The target is human serine/threonine-protein phosphatase CPPED1.

Target sequence: MSAAEAGGVFHRARGRTLAAFPAEKESEWKGPFYFILGADPQFGLIKAWSTGDCDNGGDEWEQEIRLTEQAVQAINKLNPKPKFFVLCGDLIHAMPGKPWRTEQTEDLKRVLRAVDRAIPLVLVSGNHDIGNTPTAETVEEFCRTWGDDYFSFWVGGVLFLVLNSQFYENPSKCPSLKQAQDQWLDEQLSIARQRHCQHAIVFQHIPLFLESIDEDDDYYFNLSKSTRKKLADKFIHAGVKVVFSGHYHRNAGGTYQNLDMVVSSAIGCQLGRDPHGLRVVVVTAEKIVHRYYSLDELSEKGIEDDLMDLIKKK

Starting minibinder sequence: SMKVEIEIRADSPETLEEIIEYVKEQAEDLGLKVEITREGDTVRVEIKNVNRELLRIAGSVIIREANRLGAKVEFRIEVDGKTIPWTQ

This is the structural model for those sequences.
């Protein structure tokens, strides 16, 4: 038994699956249930942003530690417990090869070990975790540290897909890895169609779009128009209801046909006026309902009664 | 030294004023120092002394709103007086 398995909270994805949710136990509808989504703890960004030196990582991240600890404690107080806690990319700030990356990684692992053992972690790769232009080496480093960069799992008859969205932004140094994800994704989407799953949900760091499928490319926060339309059409054809992302450090989103794009604001450094927070996502047989909470609100008041009524199912 | 220059053109004085107010709001929110000048139907926004990633982020936020309001946008990044690609 590895040290992580014996005493850790991490259920590292391996073999394109997540062992915390064995498919044979999760293939049938068992909702309603809910999960917690956070994004961009990004240890180091607050200091790096304030000094104007984002390329080399920040040399301090005590504020991100406190915010992420607050997030963990808010989650641990929730009753009933969420099915899982997903971090939707940019786990740390320092990109591959940059200073402080190891220290930021070890501190985030330490903070995440405080998550209630009954709440599995789901970890999504962001551009800071894997590089703006990923290589086989940077992907391998991520996978050794956090688990697979793309994988799927089932919870209560719902198929969840975790994608490495950096392959859609810049695959130029790893085109065979992007092709492998594309082939795997097509297979997973075919499974979603054939099994008539209750819902299918995607997590990826980079949003398809921030407001509209037809918006202009912004060259950083959204995927290119041709790429996002191809992905959105594949998702819609397979019955995917929603994509959850981070990356923007602001709440955003929109709807394209039957697909919702939901962009969640940051636990760590904010680039707008949203409070540091988490998103509560409730899955019912009919729909997926979600709401962003500040860390203070969630800690002090918990989940609002209308969402709690959905979770408890009458 | 690095800077981003964004040149925004619109027919409507109201649209240009909305963009100026948005840029001021974003500069405050992001903690950035920006220089805004206006000449006729054109607003020029200059952002200096931040690293490349910050310039991409700040520039993208401003470009998005100008495009949403229907303005024409031109932009560039300069490093030591030399124009470089926006994305790499």
């Amino acid at each position: 038994m590895s040290a992580a398995e014996a005493g850790g909270v991490f259920h590292r994805a391996r073999g394109r699956t997540l062992a915390a949710f064995p498919a044979e136990k999760e293939s049938e509808w068992k909702g309603p249930f809910y999960f917690i989504l956070g994004a961009d703890p990004q240890f180091g960004l607050i200091k790096a942003w304030s000094t104007g030196d984002c390329d080399n990582g920040g040399d301090e991240w005590e504020q991100e530690i406190r915010l992420t600890e607050q997030a963990v404690q808010a989650i641990n107080k929730l009753n009933p417990k969420p099915k899982f806690f997903v971090l939707c990319g940019d786990l740390i700030h320092a990109m591959p090869g940059k200073p402080w990356r190891t220290e930021q990684t070890e501190d985030l692992k330490r903070v995440l070990r405080a998550v209630d053992r009954a709440i599995p972690l789901v970890l999504v790769s962001g551009n800071h975790d894997i590089g703006n232009t990923p290589t086989a080496e940077t992907v391998e480093e991520f996978c050794r540290t956090w688990g697979d960069d793309y994988f799927s799992f089932w919870v209560g008859g719902v198929l969840f897909l975790v994608l490495n969205s950096q392959f859609y932004e810049n695959p130029s140094k790893c085109p065979s890895l992007k092709q492998a994800q594309d082939q795997w994704l097509d297979e997973q989407l075919s499974i979603a169609r054939q099994r008539h799953c209750q819902h299918a949900i995607v997590f990826q760091h980079i949003p398809l779009f921030l407001e509209s499928i037809d918006e202009d490319d912004d060259y950083y926060f959204n995927l290119s128009k041709s790429t996002r339309k191809k992905l959105a059409d594949k998702f819609i054809h397979a019955g995917v209801k929603v994509v959850f992302s981070g990356h923007y450090h602001r709440n955003a989103g929109g709807t394209y046909q039957n697909l919702d794009m939901v962009v969640s604001s940051a636990i760590g450094c904010q680039l707008g006026r949203d409070p540091h927070g988490l998103r509560v996502v409730v899955v019912t047989a009919e729909k997926i309902v979600h709401r962003y909470y500040s860390l203070d609100e969630l800690s002090e008041k918990g989940i609002e009664d209308d969402l709690m009524d959905l979770i408890k199912k009458k | 030294s690095m800077k981003v220059e964004i040149e925004i053109r619109a027919d409507s004085p109201e649209t240009l004023e909305e963009i100026i107010e948005y840029v001021k709001e974003q500069a405050e929110d992001l903690g950035l120092k920006v220089e805004i000048t206006r000449e006729g139907d054109t607003v020029r926004v200059e952002i200096k002394n931040v690293n490349r990633e910050l310039l991409r982020i700040a520039g993208s936020v401003i470009i998005r709103e100008a495009n949403r309001l229907g303005a024409k946008v031109e932009f560039r990044i300069e490093v030591d007086g030399k124009t470089i690609p926006w994305t790499q």

All structures and binding effects described here are computed rather than measured.

Applied to the starting binder, L54->K/G59->F is predicted to be slightly detrimental to binding. Both edits lie in binder helix 2, where one trades a hydrophobic side chain for a charged one and the other puts a ring in place of a glycine. Neither the start nor this mutant docks in a way the model trusts, so there are no contacts to explain the difference. The start remains the baseline.

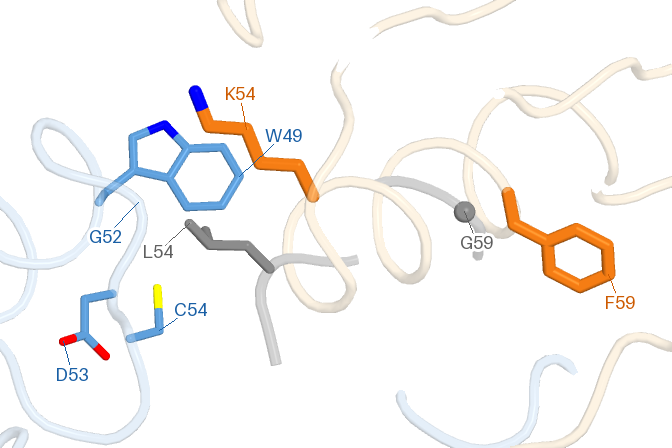
The binder edits L54->K/G59->F, with old side chains in gray, new ones in orange, and target W49, G52, D53 and C54 in blue. Dashes in these pictures mark polar contacts in a single prediction; a bond that most other predictions lack is treated as absent in the text.

The R64->K/R68->Y change seems to hurt predicted binding. Further along helix 2, lysine keeps the charge at 64 but gives up arginine's broad hydrogen-bonding group, while tyrosine removes the charge at 68. The binder's placement is still uncertain, so we cannot tie the loss to either edit or to a particular interaction.

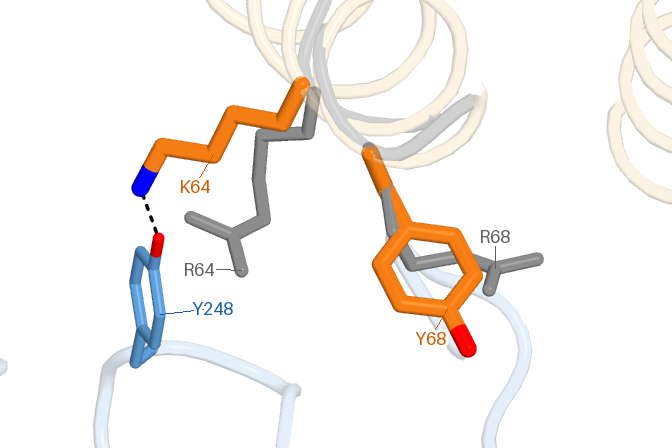
R64->K/R68->Y with target Y248, the old binder superimposed on the new pose.

Given G59->S/S60->K, the model expects diminished binding. These neighbors in the middle of helix 2 become a small polar residue and a long, positively charged one. Again there is no dependable complex to interpret, and the baseline stays as it is.

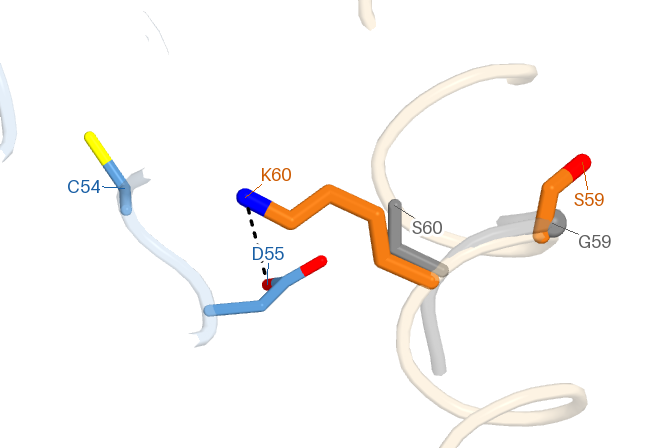
G59->S/S60->K with target C54 and D55, the old binder overlaid on the new pose.

Q26->L/G59->F is predicted to be beneficial for binding, and the binder now settles into a defined position. Its L26, in helix 1, just grazes target L271, while F59 in helix 2 has no consistent partner on the target. That is little direct contact for such a change, so the hydrophobic replacements may act partly by steadying the binder's helices. G59->F also appeared in the slightly unfavorable pairing with L54->K, but it has not been tried alone, and the credit belongs to the pair. Both edits enter the baseline.

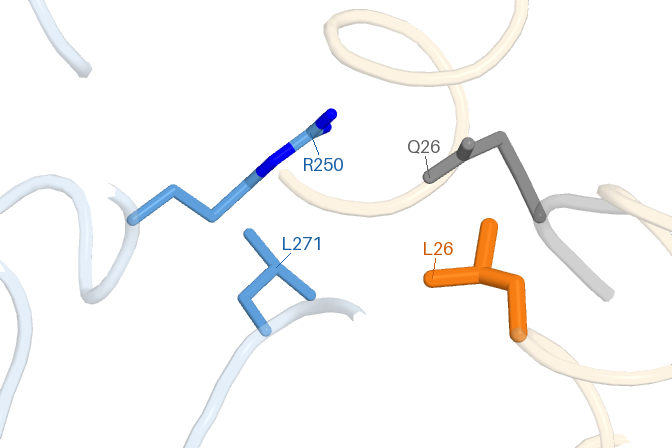
Q26->L with target R250 and L271.

The L54->V change seems to hurt badly in the prediction. In the baseline, binder L54 rests against target W49, G52 and C54; with valine there, the model can no longer place the binder reliably. Valine is still hydrophobic, but it is shorter and branches next to the backbone, which also suits a helix less well. The likely lesson is that this patch needs leucine's reach and shape as well as its nonpolar character.

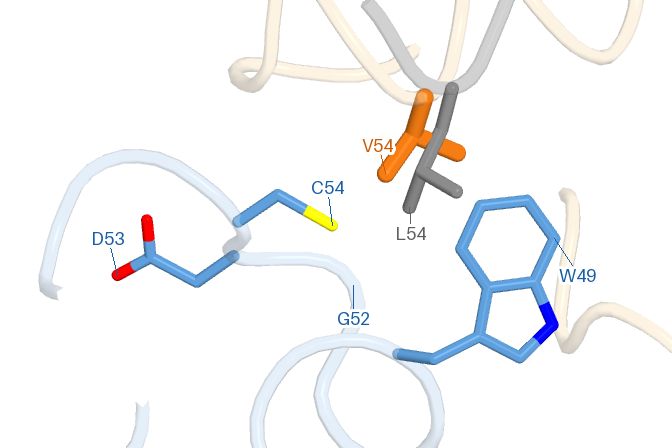
L54->V with target W49, G52, D53 and C54.

Given Y22->D/G31->S/S60->K, the model expects greatly diminished binding. In the baseline, Y22 in binder helix 1 lies against target R250 and hydrogen bonds to it, binder loop residue G31 brushes target W49 and S50, and binder S60 sits against target F221. The mutant has no well-defined docking. Aspartate complements arginine in charge but cannot supply tyrosine's ring or length, and lysine may be awkward beside a phenylalanine. S60->K has now been part of two unfavorable mutants, although neither isolates it.

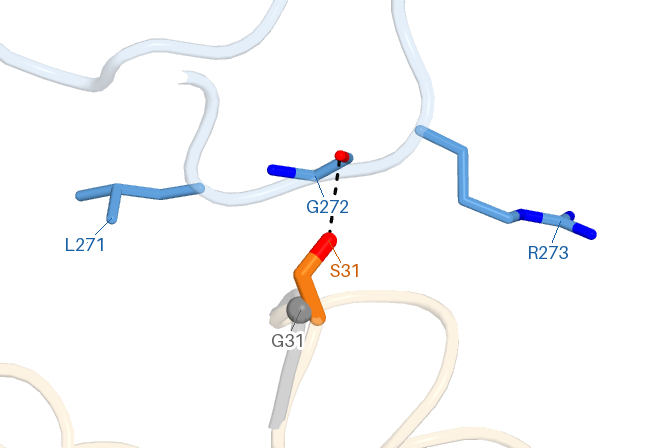
G31->S with target L271, G272 and R273, the old binder superimposed on the new pose.

On its own, L54->H is predicted to be strongly detrimental. The packing of binder L54 against target W49, G52 and C54 again gives way to an uncertain complex. Histidine has more bulk than valine, but it is flat and polar. Taken together, the two replacements suggest that this site favors an aliphatic side chain of about leucine's size, and the baseline keeps L54.

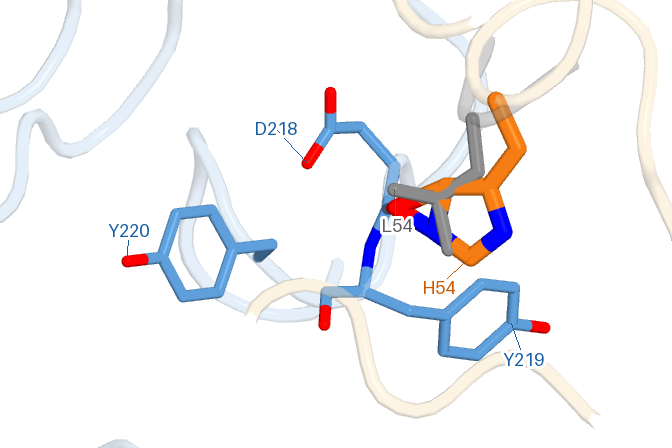
L54->H with target D218, Y219 and Y220, the old binder overlaid on the new pose.

The N51->H/Q88->Y change seems to hurt modelled binding. Binder N51, in the loop leading into helix 2, lightly touches the target loop from G52 to D55, whereas Q88 at the binder's C terminus makes no lasting contact. With rings at both positions, the docking becomes unreliable. Histidine may fit poorly against that target loop, but an effect of the terminal tyrosine cannot be excluded.

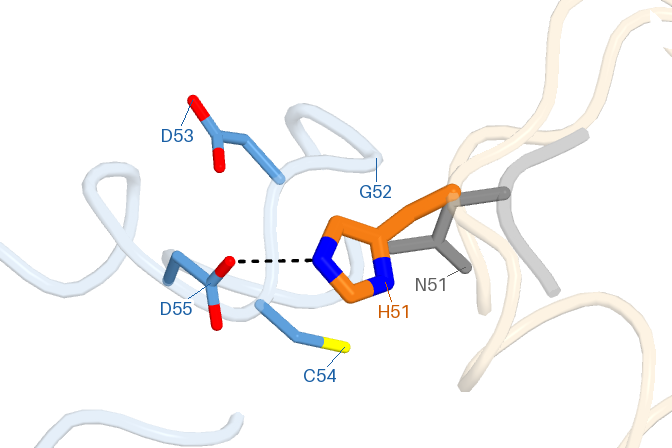
N51->H with target G52, D53, C54 and D55.

Given N51->D/I57->M/Q88->R, the model expects greatly improved binding. Where the asparagine only skimmed the target loop, binder D51 nestles against target D53 and C54, forms a main-chain hydrogen bond with G52, and hydrogen bonds to the backbone of C54. This fit apparently tolerates the nearby negative charge of target D53. In helix 2, binder M57 keeps isoleucine's contacts with target W49, Y220 and F221 but lets go of L271; a flexible, polarizable methionine generally sits well among aromatic rings. Binder R88 has no stable partner in this model.

Elsewhere, binder Y22 gains a hydrogen bond to the backbone of target L271, binder L26 closes against that same leucine, and binder L32 meets target W49. The whole binder seems better seated, though we cannot divide the credit among the edits. All three are carried into the baseline.

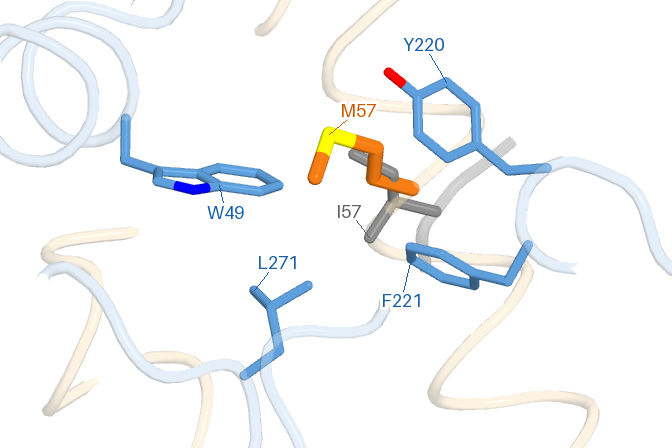
I57->M with target W49, Y220, F221 and L271.

Applied to this baseline, D29->F is predicted to be roughly neutral. D29, in binder helix 1, has no persistent contact, while phenylalanine reaches target G272. Binder G31 and E53 gain hydrogen bonds to target W49 and N127, respectively, and binder R56 forms a salt bridge with target E169. However, the contacts just acquired by binder Y22, L26 and L32 disappear. It looks like an even exchange, and the edit is not kept.

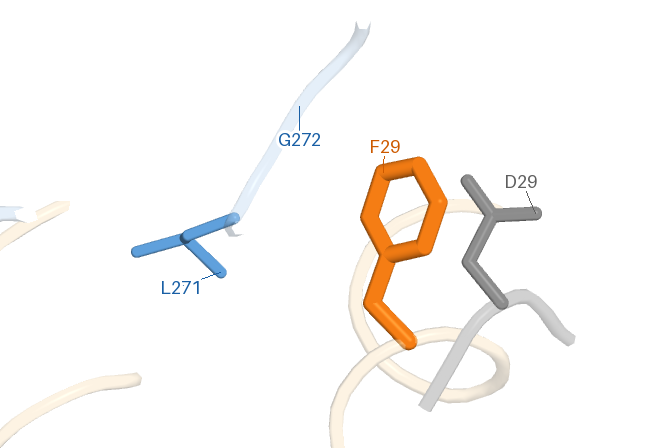
D29->F with target L271 and G272, the old binder superimposed on the new pose.

The D29->N change seems to help predicted binding. Like aspartate, asparagine makes no sustained contact with the target; the visible gain is over in helix 2, where binder F59 now lies against target Y219. Local contacts therefore do not explain the result. Removing a negative charge cannot be the whole story either, since phenylalanine does that too. Perhaps a small neutral residue sheds the charge without disturbing how helix 1 sits. N29 joins the baseline.

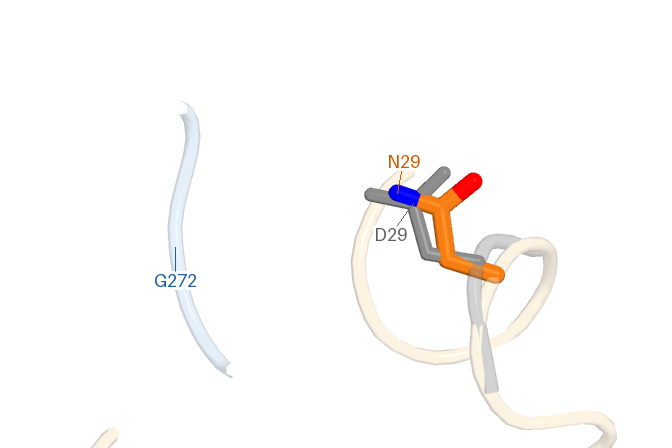
D29->N with target G272.

Given L54->Q/M57->W, the model expects much weaker binding. Binder L54 covers target W49, G52, D53 and C54, whereas glutamine holds on to W49 alone, adding a hydrogen bond to its backbone. Tryptophan at 57 retains methionine's aromatic partners and extends to target Y248, H249 and L271, but the binder shifts. New interactions appear, including a salt bridge from binder R52 to target D55. Meanwhile, binder Y22 and L26 lose their hold on target L271, and binder L30 loses its main-chain hydrogen bond with target S50. Either the polar residue at 54 or the bulk at 57 could be unseating helix 1, and the wider reach of tryptophan does not rescue the mutant.

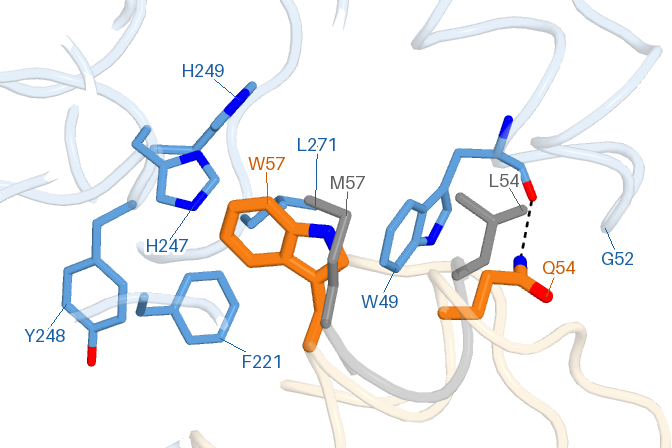
L54->Q/M57->W with target W49, G52, F221, H247, Y248, H249 and L271.

V50->H/L54->V/M57->V is predicted to be highly detrimental to binding. At binder loop position 50, the contact moves from target G52 to D53. Binder V54 no longer reaches target D53, and binder V57 exchanges target F221 for L271. Although binder N49 and D51 find new hydrogen bonds to the target backbone, helix 1 loses the same links to target L271 and S50 as in the previous mutant. L54->V was very costly alone on an earlier baseline, making it a reasonable suspect, but the other edits may contribute.

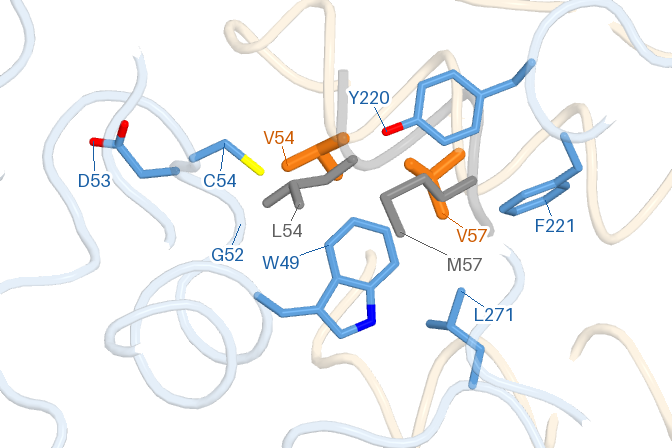
L54->V/M57->V with target W49, G52, D53, C54, Y220, F221 and L271.

The L30->V/G31->I change seems to hurt slightly in the model. At the end of helix 1, binder L30 spans target W49 and L271 and makes a main-chain hydrogen bond with S50; valine keeps only the W49 contact. Isoleucine at 31 leans on target S50, which glycine scarcely reached. Binder Y22 and M57 gain packing against target R250 and L271, respectively, and binder S60 hydrogen bonds to the backbone of target Y219. These gains may soften the loss, but the baseline is retained.

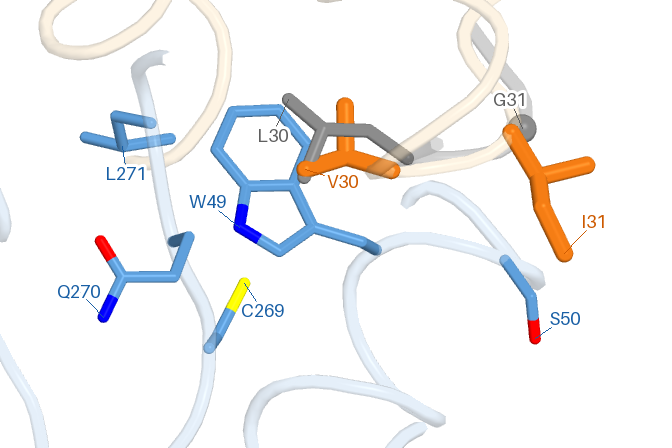
L30->V/G31->I with target W49, S50, C269, Q270 and L271.

The best design in the series carries Q26->L/D29->N/N51->D/I57->M/G59->F/Q88->R. It has a confidently modelled interface and is predicted to bind far better than the start.

Final sequence: SMKVEIEIRADSPETLEEIIEYVKELAENLGLKVEITREGDTVRVEIKNVDRELLRMAFSVIIREANRLGAKVEFRIEVDGKTIPWTR

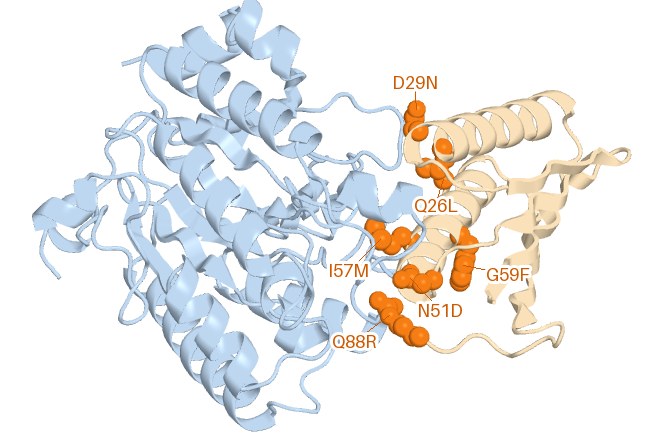
The whole final complex, with the target in pale blue, the binder in pale orange, and side chains that differ from the start as orange spheres.

Against CPPED1, the predictions favor a binder that lays nonpolar side chains across target W49, Y220, F221 and L271. The clearest preference is for leucine at binder 54, against target W49 and the loop from G52 to C54. In the best design, binder M57, A58 and V61 continue this surface along helix 2, while L26, L30 and L32 cover target L271 and W49 from helix 1 and the following loop. The aromatic binder residues F59, F75 and W86 gather around target Y219.

Around that center, the favored design places a short polar side chain, binder D51, against the backbone of target C54, and a small neutral amide at binder 29. Binder Y22 and E65 engage target R250, binder E25 pairs with target R273, binder E53 hydrogen bonds to target N132 and Y220, and binder R64 bridges target E215 and D218. In the final model, binder R88 also forms a salt bridge with target E169. Apart from position 29, these polar preferences rest on modelled contacts and, for some, on combined edits.

The predictions argue most strongly against shortening binder L54 or making it polar. With less certainty, because the edits came in groups, they discourage tryptophan or valine at 57, lysine at 60, histidine at 51 and aspartate at 22. They favor keeping helix 1 seated against target L271 and S50 over trading that fit for new contacts elsewhere.